Client: The target is a winged helix-turn-helix transcriptional regulator from the TACK group, possibly one domain of it.
Target sequence: MPCGRRSTRKEKPVEGGKEGAKLDDLSKKILDTMKKLGKPVKCGDIAKELGVPVQQVTGKMRSLMKSGLVKKGEGGTYTLA
Starting nanobody, numbered straight along the chain: QVQLQESGGGLVQAGGSLRLSCAASGSDSEIFAVDWDRQAPGKQRELVATIFGYAPPDYADSVKGRFTISRDNAKNTVYLQMNSLKPEDTAVYYCNALALSPSYRVSRYWGQGTQVTVSS

In silico complex, binder last:
Amino acid sequence: MPCGRRSTRKEKPVEGGKEGAKLDDLSKKILDTMKKLGKPVKCGDIAKELGVPVQQVTGKMRSLMKSGLVKKGEGGTYTLA
Amino acid sequence: QVQLQESGGGLVQAGGSLRLSCAASGSDSEIFAVDWDRQAPGKQRELVATIFGYAPPDYADSVKGRFTISRDNAKNTVYLQMNSLKPEDTAVYYCNALALSPSYRVSRYWGQGTQVTVSS
Repeated sequence: MPCGRRSTRKEKPVEGGKEGAKLDDLSKKILDTMKKLGKPVKCGDIAKELGVPVQQVTGKMRSLMKSGLVKKGEGGTYTLA
Repeated sequence: QVQLQESGGGLVQAGGSLRLSCAASGSDSEIFAVDWDRQAPGKQRELVATIFGYAPPDYADSVKGRFTISRDNAKNTVYLQMNSLKPEDTAVYYCNALALSPSYRVSRYWGQGTQVTVSS
């Protein structure tokens, strides 16, 4: 059974299928921070809020966009989807 | 887990309108996106429209200006308003939802579909 990380263009639903993937701790913190800030933000802003290197945030941001939870905004910012 | 139920399909003349509903129940999950897809006989399923929790909605080029996706949060229901219907819009319409559980699991849930038939 394929898992849909995006739209339904690829696969049929499966009744009784497996639970989806669990986000790691950094991904949770990034999403929570974006909800807290409530506006388009840059990865640097998130990194400052979390006290982590910005490279960790940029790497996770790509994964979160692929999962459909985050979209790219204007001027290098990101928003919740 | 999230359960989705589509309704509002039917038979309509070309030029007419229908409103499809996708009612969500059964979970505390946060819905990040709800898609409407359609599949016509002998064709691949295609994405029609998406409504997000935070971002503006997206539409397939073939339906822009005719279809509008919207949400009523009080009813946990997403709507697809379909205007200026054409015979080419004939298909089974499916909703699906991208959800994030309180335990931070990402899952996609699907409805069973509702038939839309547009006669000329």
Structures and changes in binding alike are computer predictions here; none of them has been measured in the lab.

Client: Evaluate the effect of Y54R, in CDR2, on the affinity of the binder for the target.

Consultant: Predicted affinity decreases, and by a lot. In the starting design, the binder's Tyr54 packs on the target's Leu80 and Ala81, and its backbone hydrogen-bonds to Ala81. With arginine, the model finds no placement it can trust, so there are no new contacts to read. A likely reason is charge: the target's Lys35 and Lys71 are both nearby, and arginine is positive too. The starting design remains the running best.

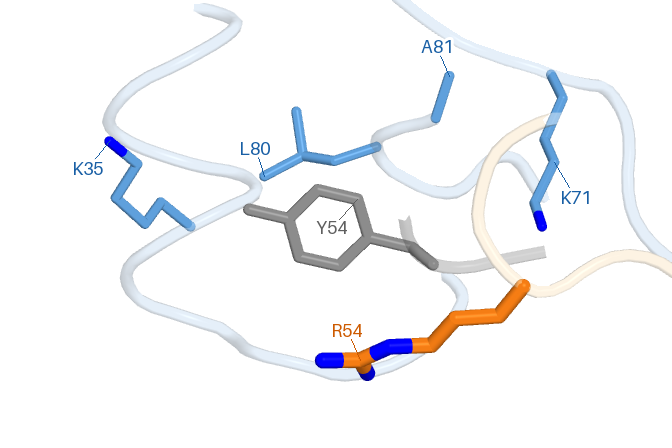
Y54R, with the old tyrosine in gray, the new arginine in orange, and the target's Lys35, Lys71, Leu80 and Ala81 in blue. Throughout, dashed lines are the polar contacts of just the one model drawn; only those that persist from model to model count as bonds in the text.

Client: Would S29D in CDR1 and D58E in CDR2, made together, strengthen how the binder grips the target?

Consultant: Yes, the pair is predicted to strengthen binding, by a clear margin. Ser29 has no steady contact with the target, and neither does the aspartate that replaces it. Asp58 forms a salt bridge with the target's Lys71, and glutamate keeps it, being just as negative and slightly longer. The whole pose shifts, and the binder's Arg105 loses its salt bridge with the target's Glu19. The contacts listed don't explain the gain, and nothing separates the two mutations. Both are carried forward in the new running best.

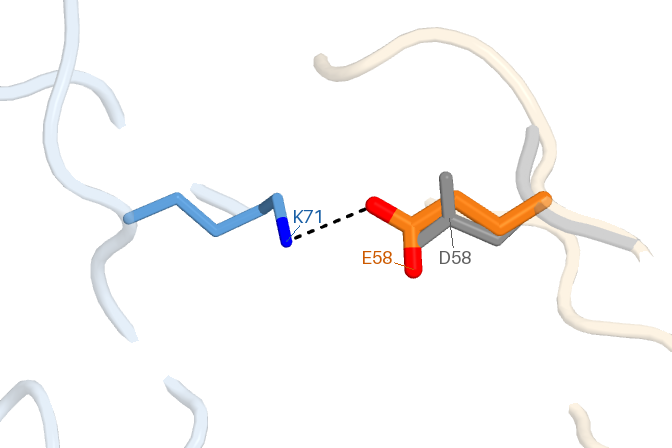
D58E beside the target's Lys71.

Client: Is the Y54R variant worth pursuing for binding, now that the running best carries S29D and D58E?

Consultant: No, it is again expected to bind far worse. Tyr54 still packs on the target's Leu80 and Ala81 and holds Ala81 through its backbone. Once arginine replaces it, the model can't settle on a reliable pose. The same inference applies as before: a second positive charge close to Lys35 is probably unwelcome. The two earlier mutations haven't changed that, and the running best stands.

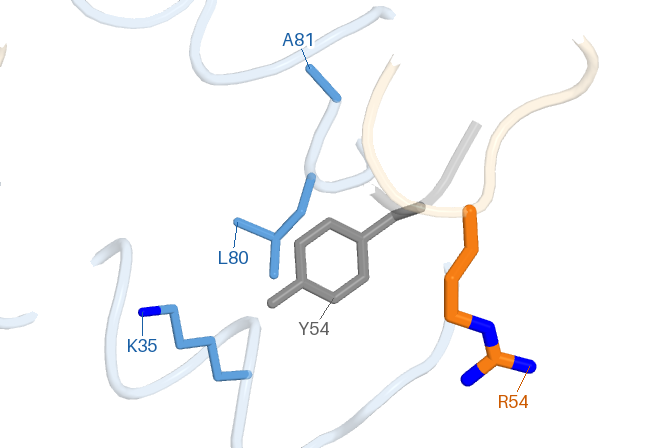
Y54R laid onto the earlier design's pose, with the target's Lys35, Leu80 and Ala81.

Client: Is binding to the target enhanced by the V106G variant, in CDR3?

Consultant: No, the prediction is a severe loss. In the running best, Val106 packs on the target's Leu23, and its backbone hydrogen-bonds to Ala21. Glycine has a backbone too, but no side chain to cover the leucine, and the model no longer gives a dependable pose. The missing hydrophobic side chain is the probable cause. This mutation is dropped.

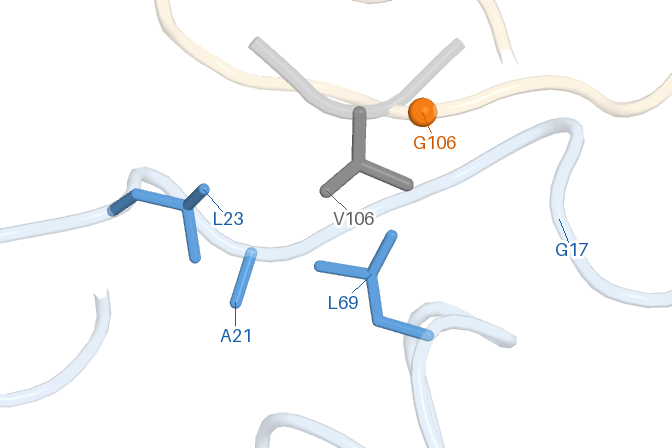
V106G, with the target's Gly17, Ala21, Leu23 and Leu69.

Client: Is the R108N variant, near the end of CDR3, a weaker or stronger partner for the target?

Consultant: Much weaker, the model predicts. That is surprising, because Arg108 makes only marginal contact with the target's Val14, Glu15 and Gly16. Asparagine is shorter and uncharged, so a favorable pull toward Glu15 may be lost, but contacts this slight don't account for a collapse of the modelled complex. The running best keeps its arginine.

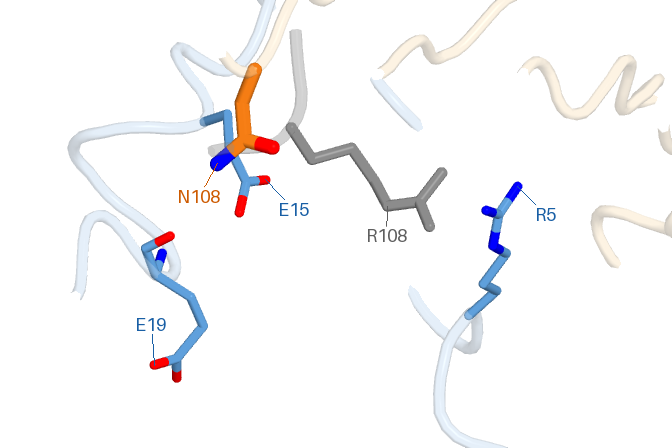
R108N laid onto the earlier design's pose, with the target's Arg5, Glu15 and Glu19.

Client: If Y104L, in CDR3, were the only difference from the running best, would binding remain the same?

Consultant: No, it would decrease sharply, according to the prediction. Tyr104 does several jobs at once. It packs on the target's Leu23 and Lys28, its side chain hydrogen-bonds to Asp32, and its backbone hydrogen-bonds to Leu23. Leucine is hydrophobic but can't form a side-chain hydrogen bond, so the link to Asp32 has to go. That loss probably matters, since the mutant has no pose the model trusts. The running best is unchanged.

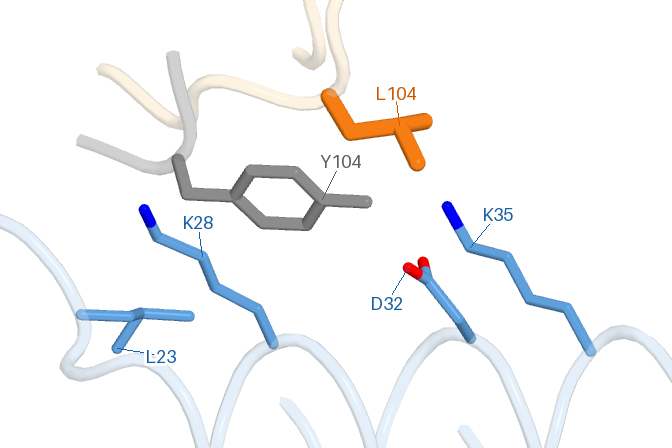
Y104L laid onto the earlier design's pose, with the target's Leu23, Lys28, Asp32 and Lys35.

Client: Evaluate the effect of Y104Q, at that same CDR3 position, on the affinity of the binder for the target.

Consultant: Affinity is predicted to fall heavily here too. Glutamine is polar and could in principle hydrogen-bond to the target's Asp32, but it has no aromatic ring to lay against Leu23 and Lys28. The model again fails to place the binder with confidence. Polarity alone, it seems, can't stand in for tyrosine, and Tyr104 stays in the running best.

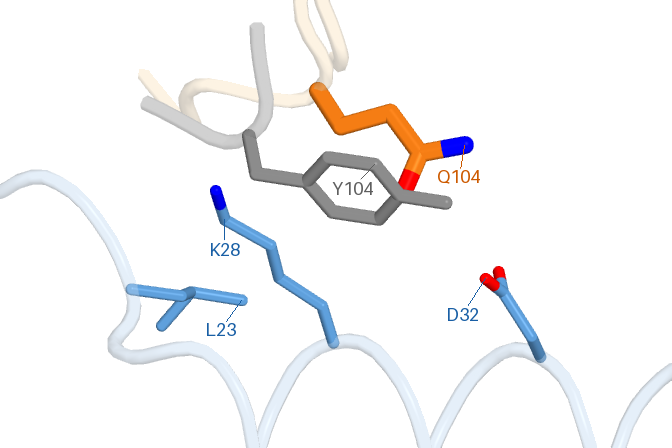
Y104Q laid onto the earlier design's pose, with the target's Leu23, Lys28 and Asp32.

Client: Would L98N, early in CDR3, strengthen how the binder grips the target?

Consultant: No, it is predicted to weaken the grip badly. Leu98 packs on the target's Gly68 and Leu69 in the running best. Asparagine is of similar size but polar, which makes it a poor partner for a leucine, and that mismatch is the likely reason the modelled interface falls apart. The mutation isn't kept.

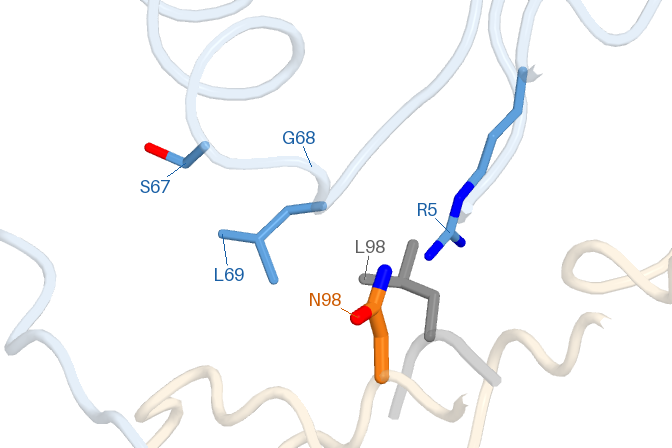
L98N, with the target's Arg5, Ser67, Gly68 and Leu69.

Client: Is the Y104F variant worth pursuing for binding?

Consultant: No, it is expected to bind far worse, although this is the mildest change possible at the position. Phenylalanine keeps the ring that could pack on the target's Leu23 and Lys28. What it lacks is the hydroxyl, and with it the side-chain hydrogen bond to Asp32. The model finds no trustworthy pose, which suggests that ring and hydroxyl are both needed. The running best keeps Tyr104.

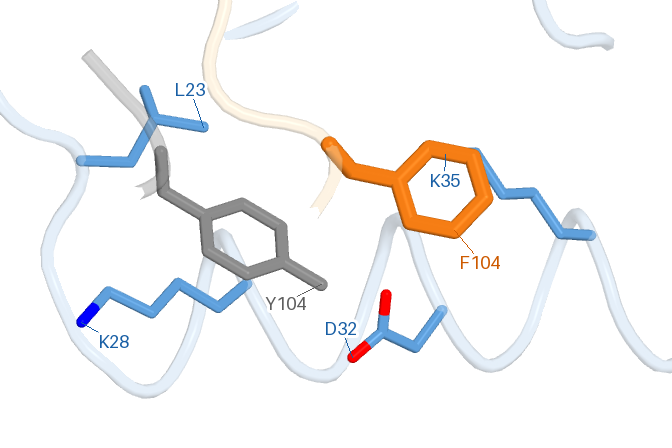
Y104F laid onto the earlier design's pose, with the target's Leu23, Lys28, Asp32 and Lys35.

Client: Is binding to the target enhanced by the P57T variant, in CDR2?

Consultant: Yes, clearly enhanced, by the prediction. Neither Pro57 nor the new threonine has a steady contact with the target, so any benefit must be indirect. The pose shifts: the binder's Asp35 gains a salt bridge with the target's Arg9, and the backbone of Arg108 gains a hydrogen bond to Lys18. Arg108 also ends up near Arg9, a pairing of like charges that should cost something. The new bonds plausibly outweigh it. P57T joins S29D and D58E in the running best.

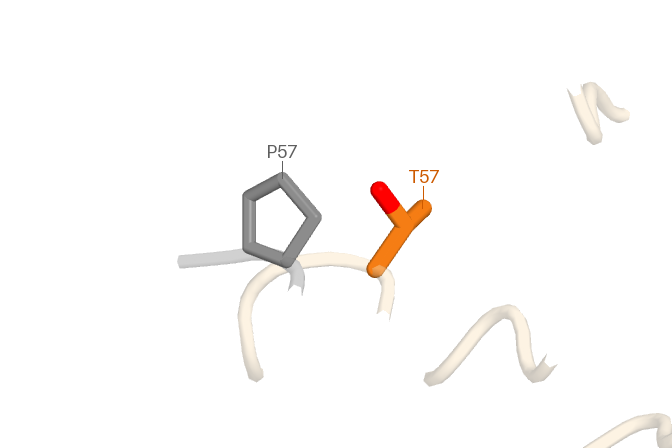
P57T in CDR2, with no target residue close enough to be drawn.

Client: Is the E58W, L98F variant, which changes CDR2 and CDR3 together, a weaker or stronger partner for the target?

Consultant: Far weaker, it appears from the prediction. Glu58 forms a salt bridge with the target's Lys71, and tryptophan, having no charge, can't. Leu98 packs on Gly68 and Leu69; phenylalanine is also hydrophobic, but bulkier. The double mutant has no reliable pose. Losing the salt bridge is a plausible cause, yet with both changes made at once the blame can't be assigned. Neither is carried forward.

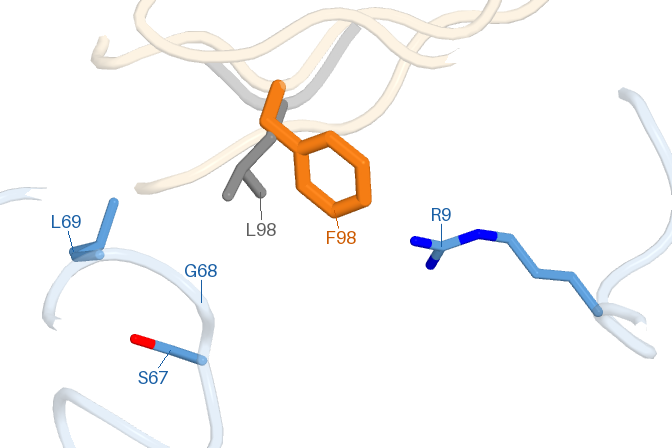
L98F laid onto the earlier design's pose, with the target's Arg9, Ser67, Gly68 and Leu69.

Client: If T50I, at the start of CDR2, were the only difference from the running best, would binding remain the same?

Consultant: Yes, it is predicted to stay about the same. Position 50 has no steady contact with the target, whether threonine or isoleucine sits there. Elsewhere, the backbone hydrogen bond from the binder's Gly53 to the target's Ala81 disappears, but so does the crowding of like charges between Arg108 and Arg9. One loss and one relief may roughly cancel. With no gain to show, the mutation is left out.

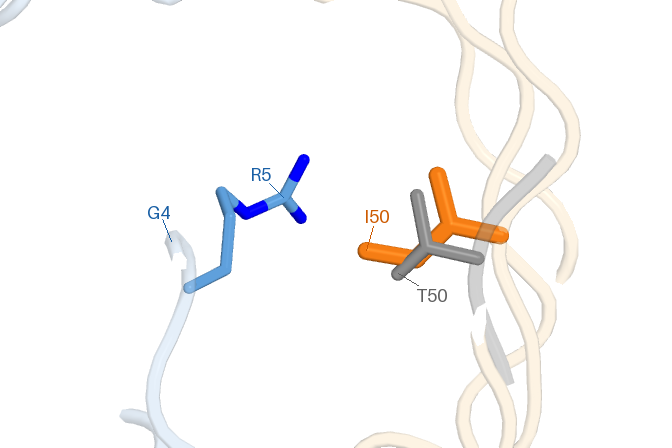
T50I, with the target's Gly4 and Arg5.

Client: Evaluate the effect of F52M, in CDR2, on the affinity of the binder for the target.

Consultant: No discernible effect on affinity is predicted. Phe52 packs on the target's Lys71 and Ala81, and methionine, also hydrophobic, packs on the same two residues. Around it, the binder's Arg105 gains packing on Lys22, while the backbone of Arg108 loses its hydrogen bond to Lys18. Methionine looks like a tolerable substitute rather than an improvement, so the running best keeps Phe52.

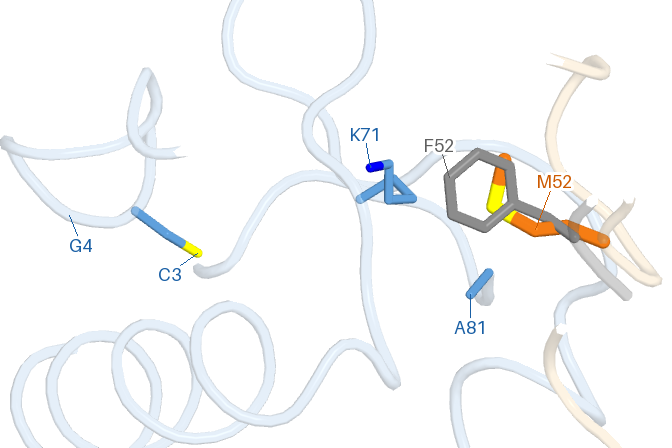
F52M, with the target's Cys3, Gly4, Lys71 and Ala81.

Client: Would R108V, in CDR3, strengthen how the binder grips the target?

Consultant: No, the predicted grip is far weaker. In the running best, Arg108 sits near the target's Arg9, and its backbone hydrogen-bonds to Lys18. Valine would remove the clash of charges, which ought to help, yet the model can't produce a confident pose. As with asparagine at this position, the contacts don't explain so large a loss. The arginine stays.

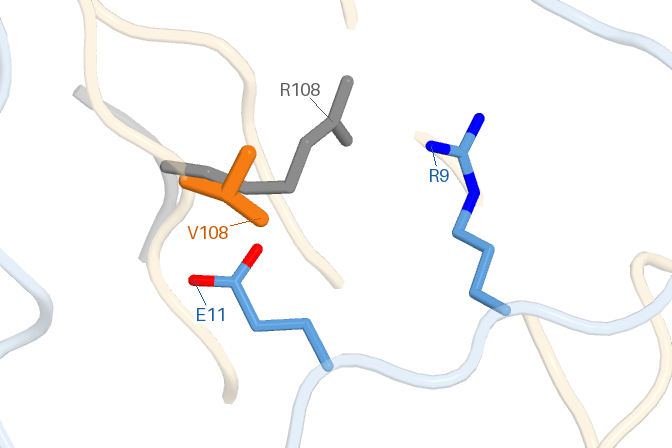
R108V laid onto the earlier design's pose, with the target's Arg9 and Glu11.

Client: Is the F52L variant worth pursuing for binding?

Consultant: No, it is predicted to bind worse, though without the collapse seen at some other positions. Leucine still packs on the target's Lys71 and Ala81, just as phenylalanine and methionine do. The contacts therefore don't show why leucine falls behind when methionine holds level. Phe52 remains in the running best.

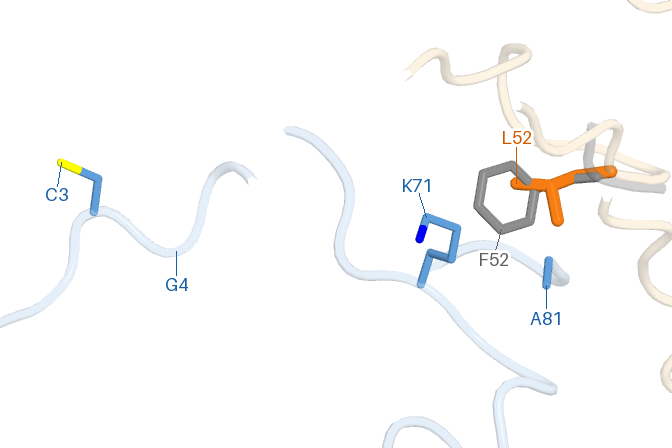
F52L, with the target's Cys3, Gly4, Lys71 and Ala81.

Client: Is binding to the target enhanced by the Y54F variant, in CDR2?

Consultant: No, it is essentially unaltered in the prediction. Phenylalanine does what Tyr54 does: it packs on the target's Leu80 and Ala81, and its backbone keeps the hydrogen bond to Ala81. The only thing removed is the hydroxyl, which seems to contribute little here, in contrast to Tyr104. The running best doesn't change.

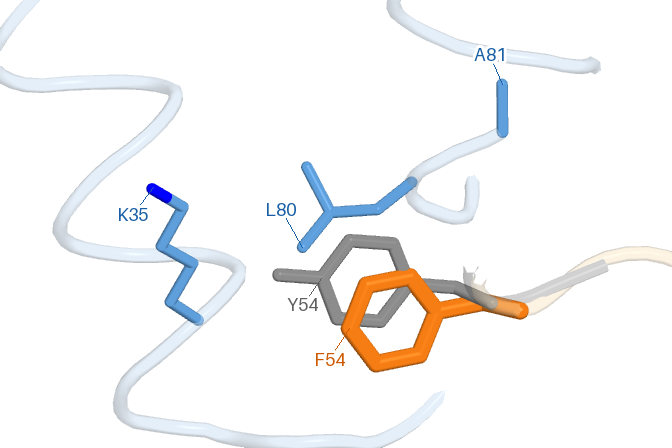
Y54F, with the target's Lys35, Leu80 and Ala81.

Client: Is the F52W, S103N variant, one mutation in CDR2 and one in CDR3, a weaker or stronger partner for the target?

Consultant: Much weaker, the prediction says, even though the contacts hardly differ. Tryptophan packs on the target's Lys71 and Ala81 as phenylalanine does, and position 103 only grazes Lys22, as serine or as asparagine. Tryptophan's extra bulk is one possible culprit, but the contacts don't show it, and the two mutations weren't separated. Both are set aside.

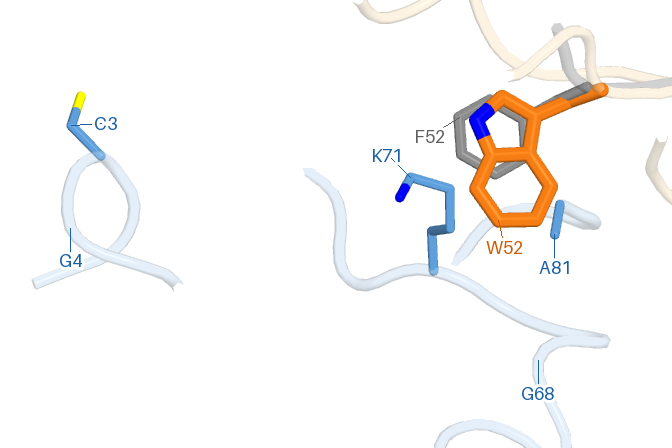
F52W, with the target's Cys3, Gly4, Gly68, Lys71 and Ala81.

Client: If Y54R were the only difference from the running best, which now includes P57T, would binding remain the same?

Consultant: No, it would increase, by a clear predicted margin. This time the model places the arginine confidently. It packs on the target's Leu80 and keeps the backbone hydrogen bond to Ala81, though it gives up the side-chain packing there and sits near the like-charged Lys35. Elsewhere, the binder's Tyr104 adds packing on Asp32, and the backbone of Trp110 gains a hydrogen bond to Gly16. Those additions may explain the gain. The last time Y54R was tried, the background differed only in lacking P57T, so the shifted pose probably makes room for it. Y54R enters the running best.

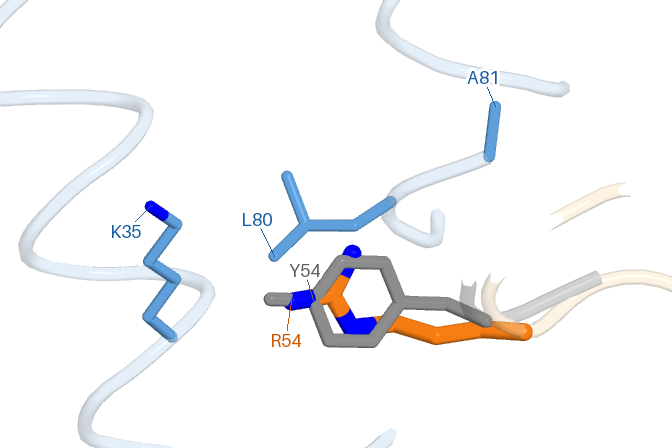
Y54R, with the target's Lys35, Leu80 and Ala81.

Client: Evaluate the effect of E30L in CDR1 together with G53R in CDR2 on the affinity of the binder for the target.

Consultant: Affinity is predicted to drop steeply. Glu30 forms a salt bridge with the target's Lys35, and leucine, with no charge, leaves that position without a steady contact. Gly53 hydrogen-bonds to Ala81 through its backbone, and arginine keeps that bond. The binder's Tyr104 also loses its packing on Asp32. The broken salt bridge is the most visible damage, but the added positive charge could contribute, and the pair can't be untangled. Neither mutation is kept.

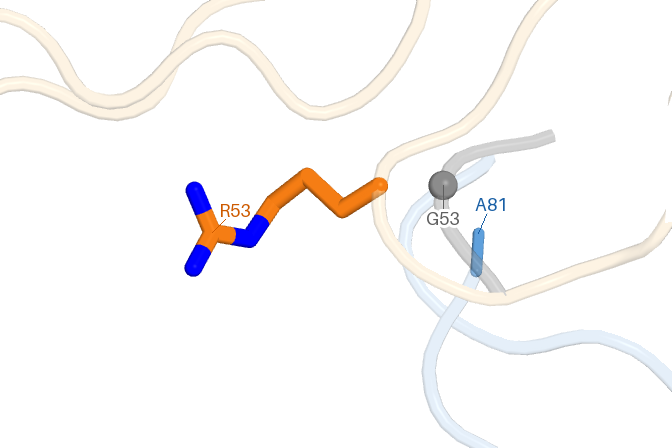
G53R beside the target's Ala81.

Client: Which design comes out on top, then?

Consultant: The one carrying S29D, D58E, P57T and Y54R, which is predicted to bind far better than the starting nanobody.
Best design: QVQLQESGGGLVQAGGSLRLSCAASGSDDEIFAVDWDRQAPGKQRELVATIFGRAPTEYADSVKGRFTISRDNAKNTVYLQMNSLKPEDTAVYYCNALALSPSYRVSRYWGQGTQVTVSS

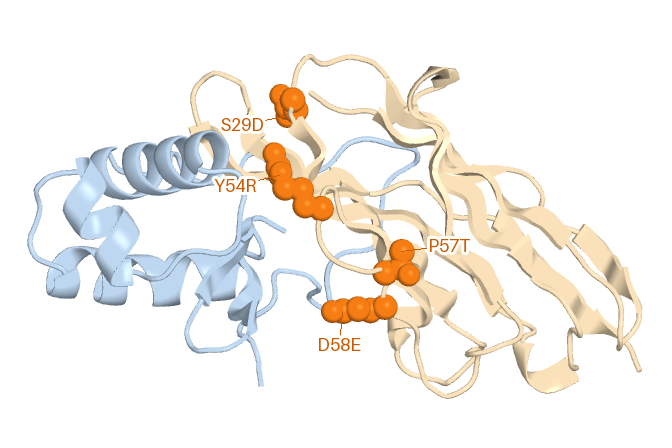
The whole complex, with the target in pale blue, the binder in pale orange, and the side chains that differ from the start as orange spheres.

Client: What does this target want from a binder?

Consultant: The predictions favor a CDR3 that covers the target's Leu23 and reaches Asp32. Tyrosine at 104 is the firmest requirement: leucine, glutamine and phenylalanine each failed there, so keep both the ring and the hydroxyl. Position 106 wants a hydrophobic side chain such as valine, not glycine. Position 98 wants one too, facing Gly68 and Leu69; asparagine failed, while phenylalanine was tried only alongside E58W and remains open. Keep Arg108 as well, since asparagine and valine both failed, though the contacts don't say why.

The target's lysines favor acidic partners: Glu30 for Lys35, and aspartate or glutamate at 58 for Lys71. Replacing either acid with an uncharged residue went badly, but always in company with another mutation, so that lesson is likely rather than proven.

In CDR2, position 52 suits phenylalanine or methionine. Leucine is worse, and tryptophan is doubtful, having been tried only with S103N. Position 54 depends on context: tyrosine and phenylalanine perform alike, while arginine fails until P57T is present and then helps. So a rejected mutation can merit another try once the pose has moved. P57T also shows that a residue with no contact of its own can improve the predicted fit. Above all, avoid trimming Tyr104, putting polar groups against Leu69, or giving up the negative charges that face the lysines.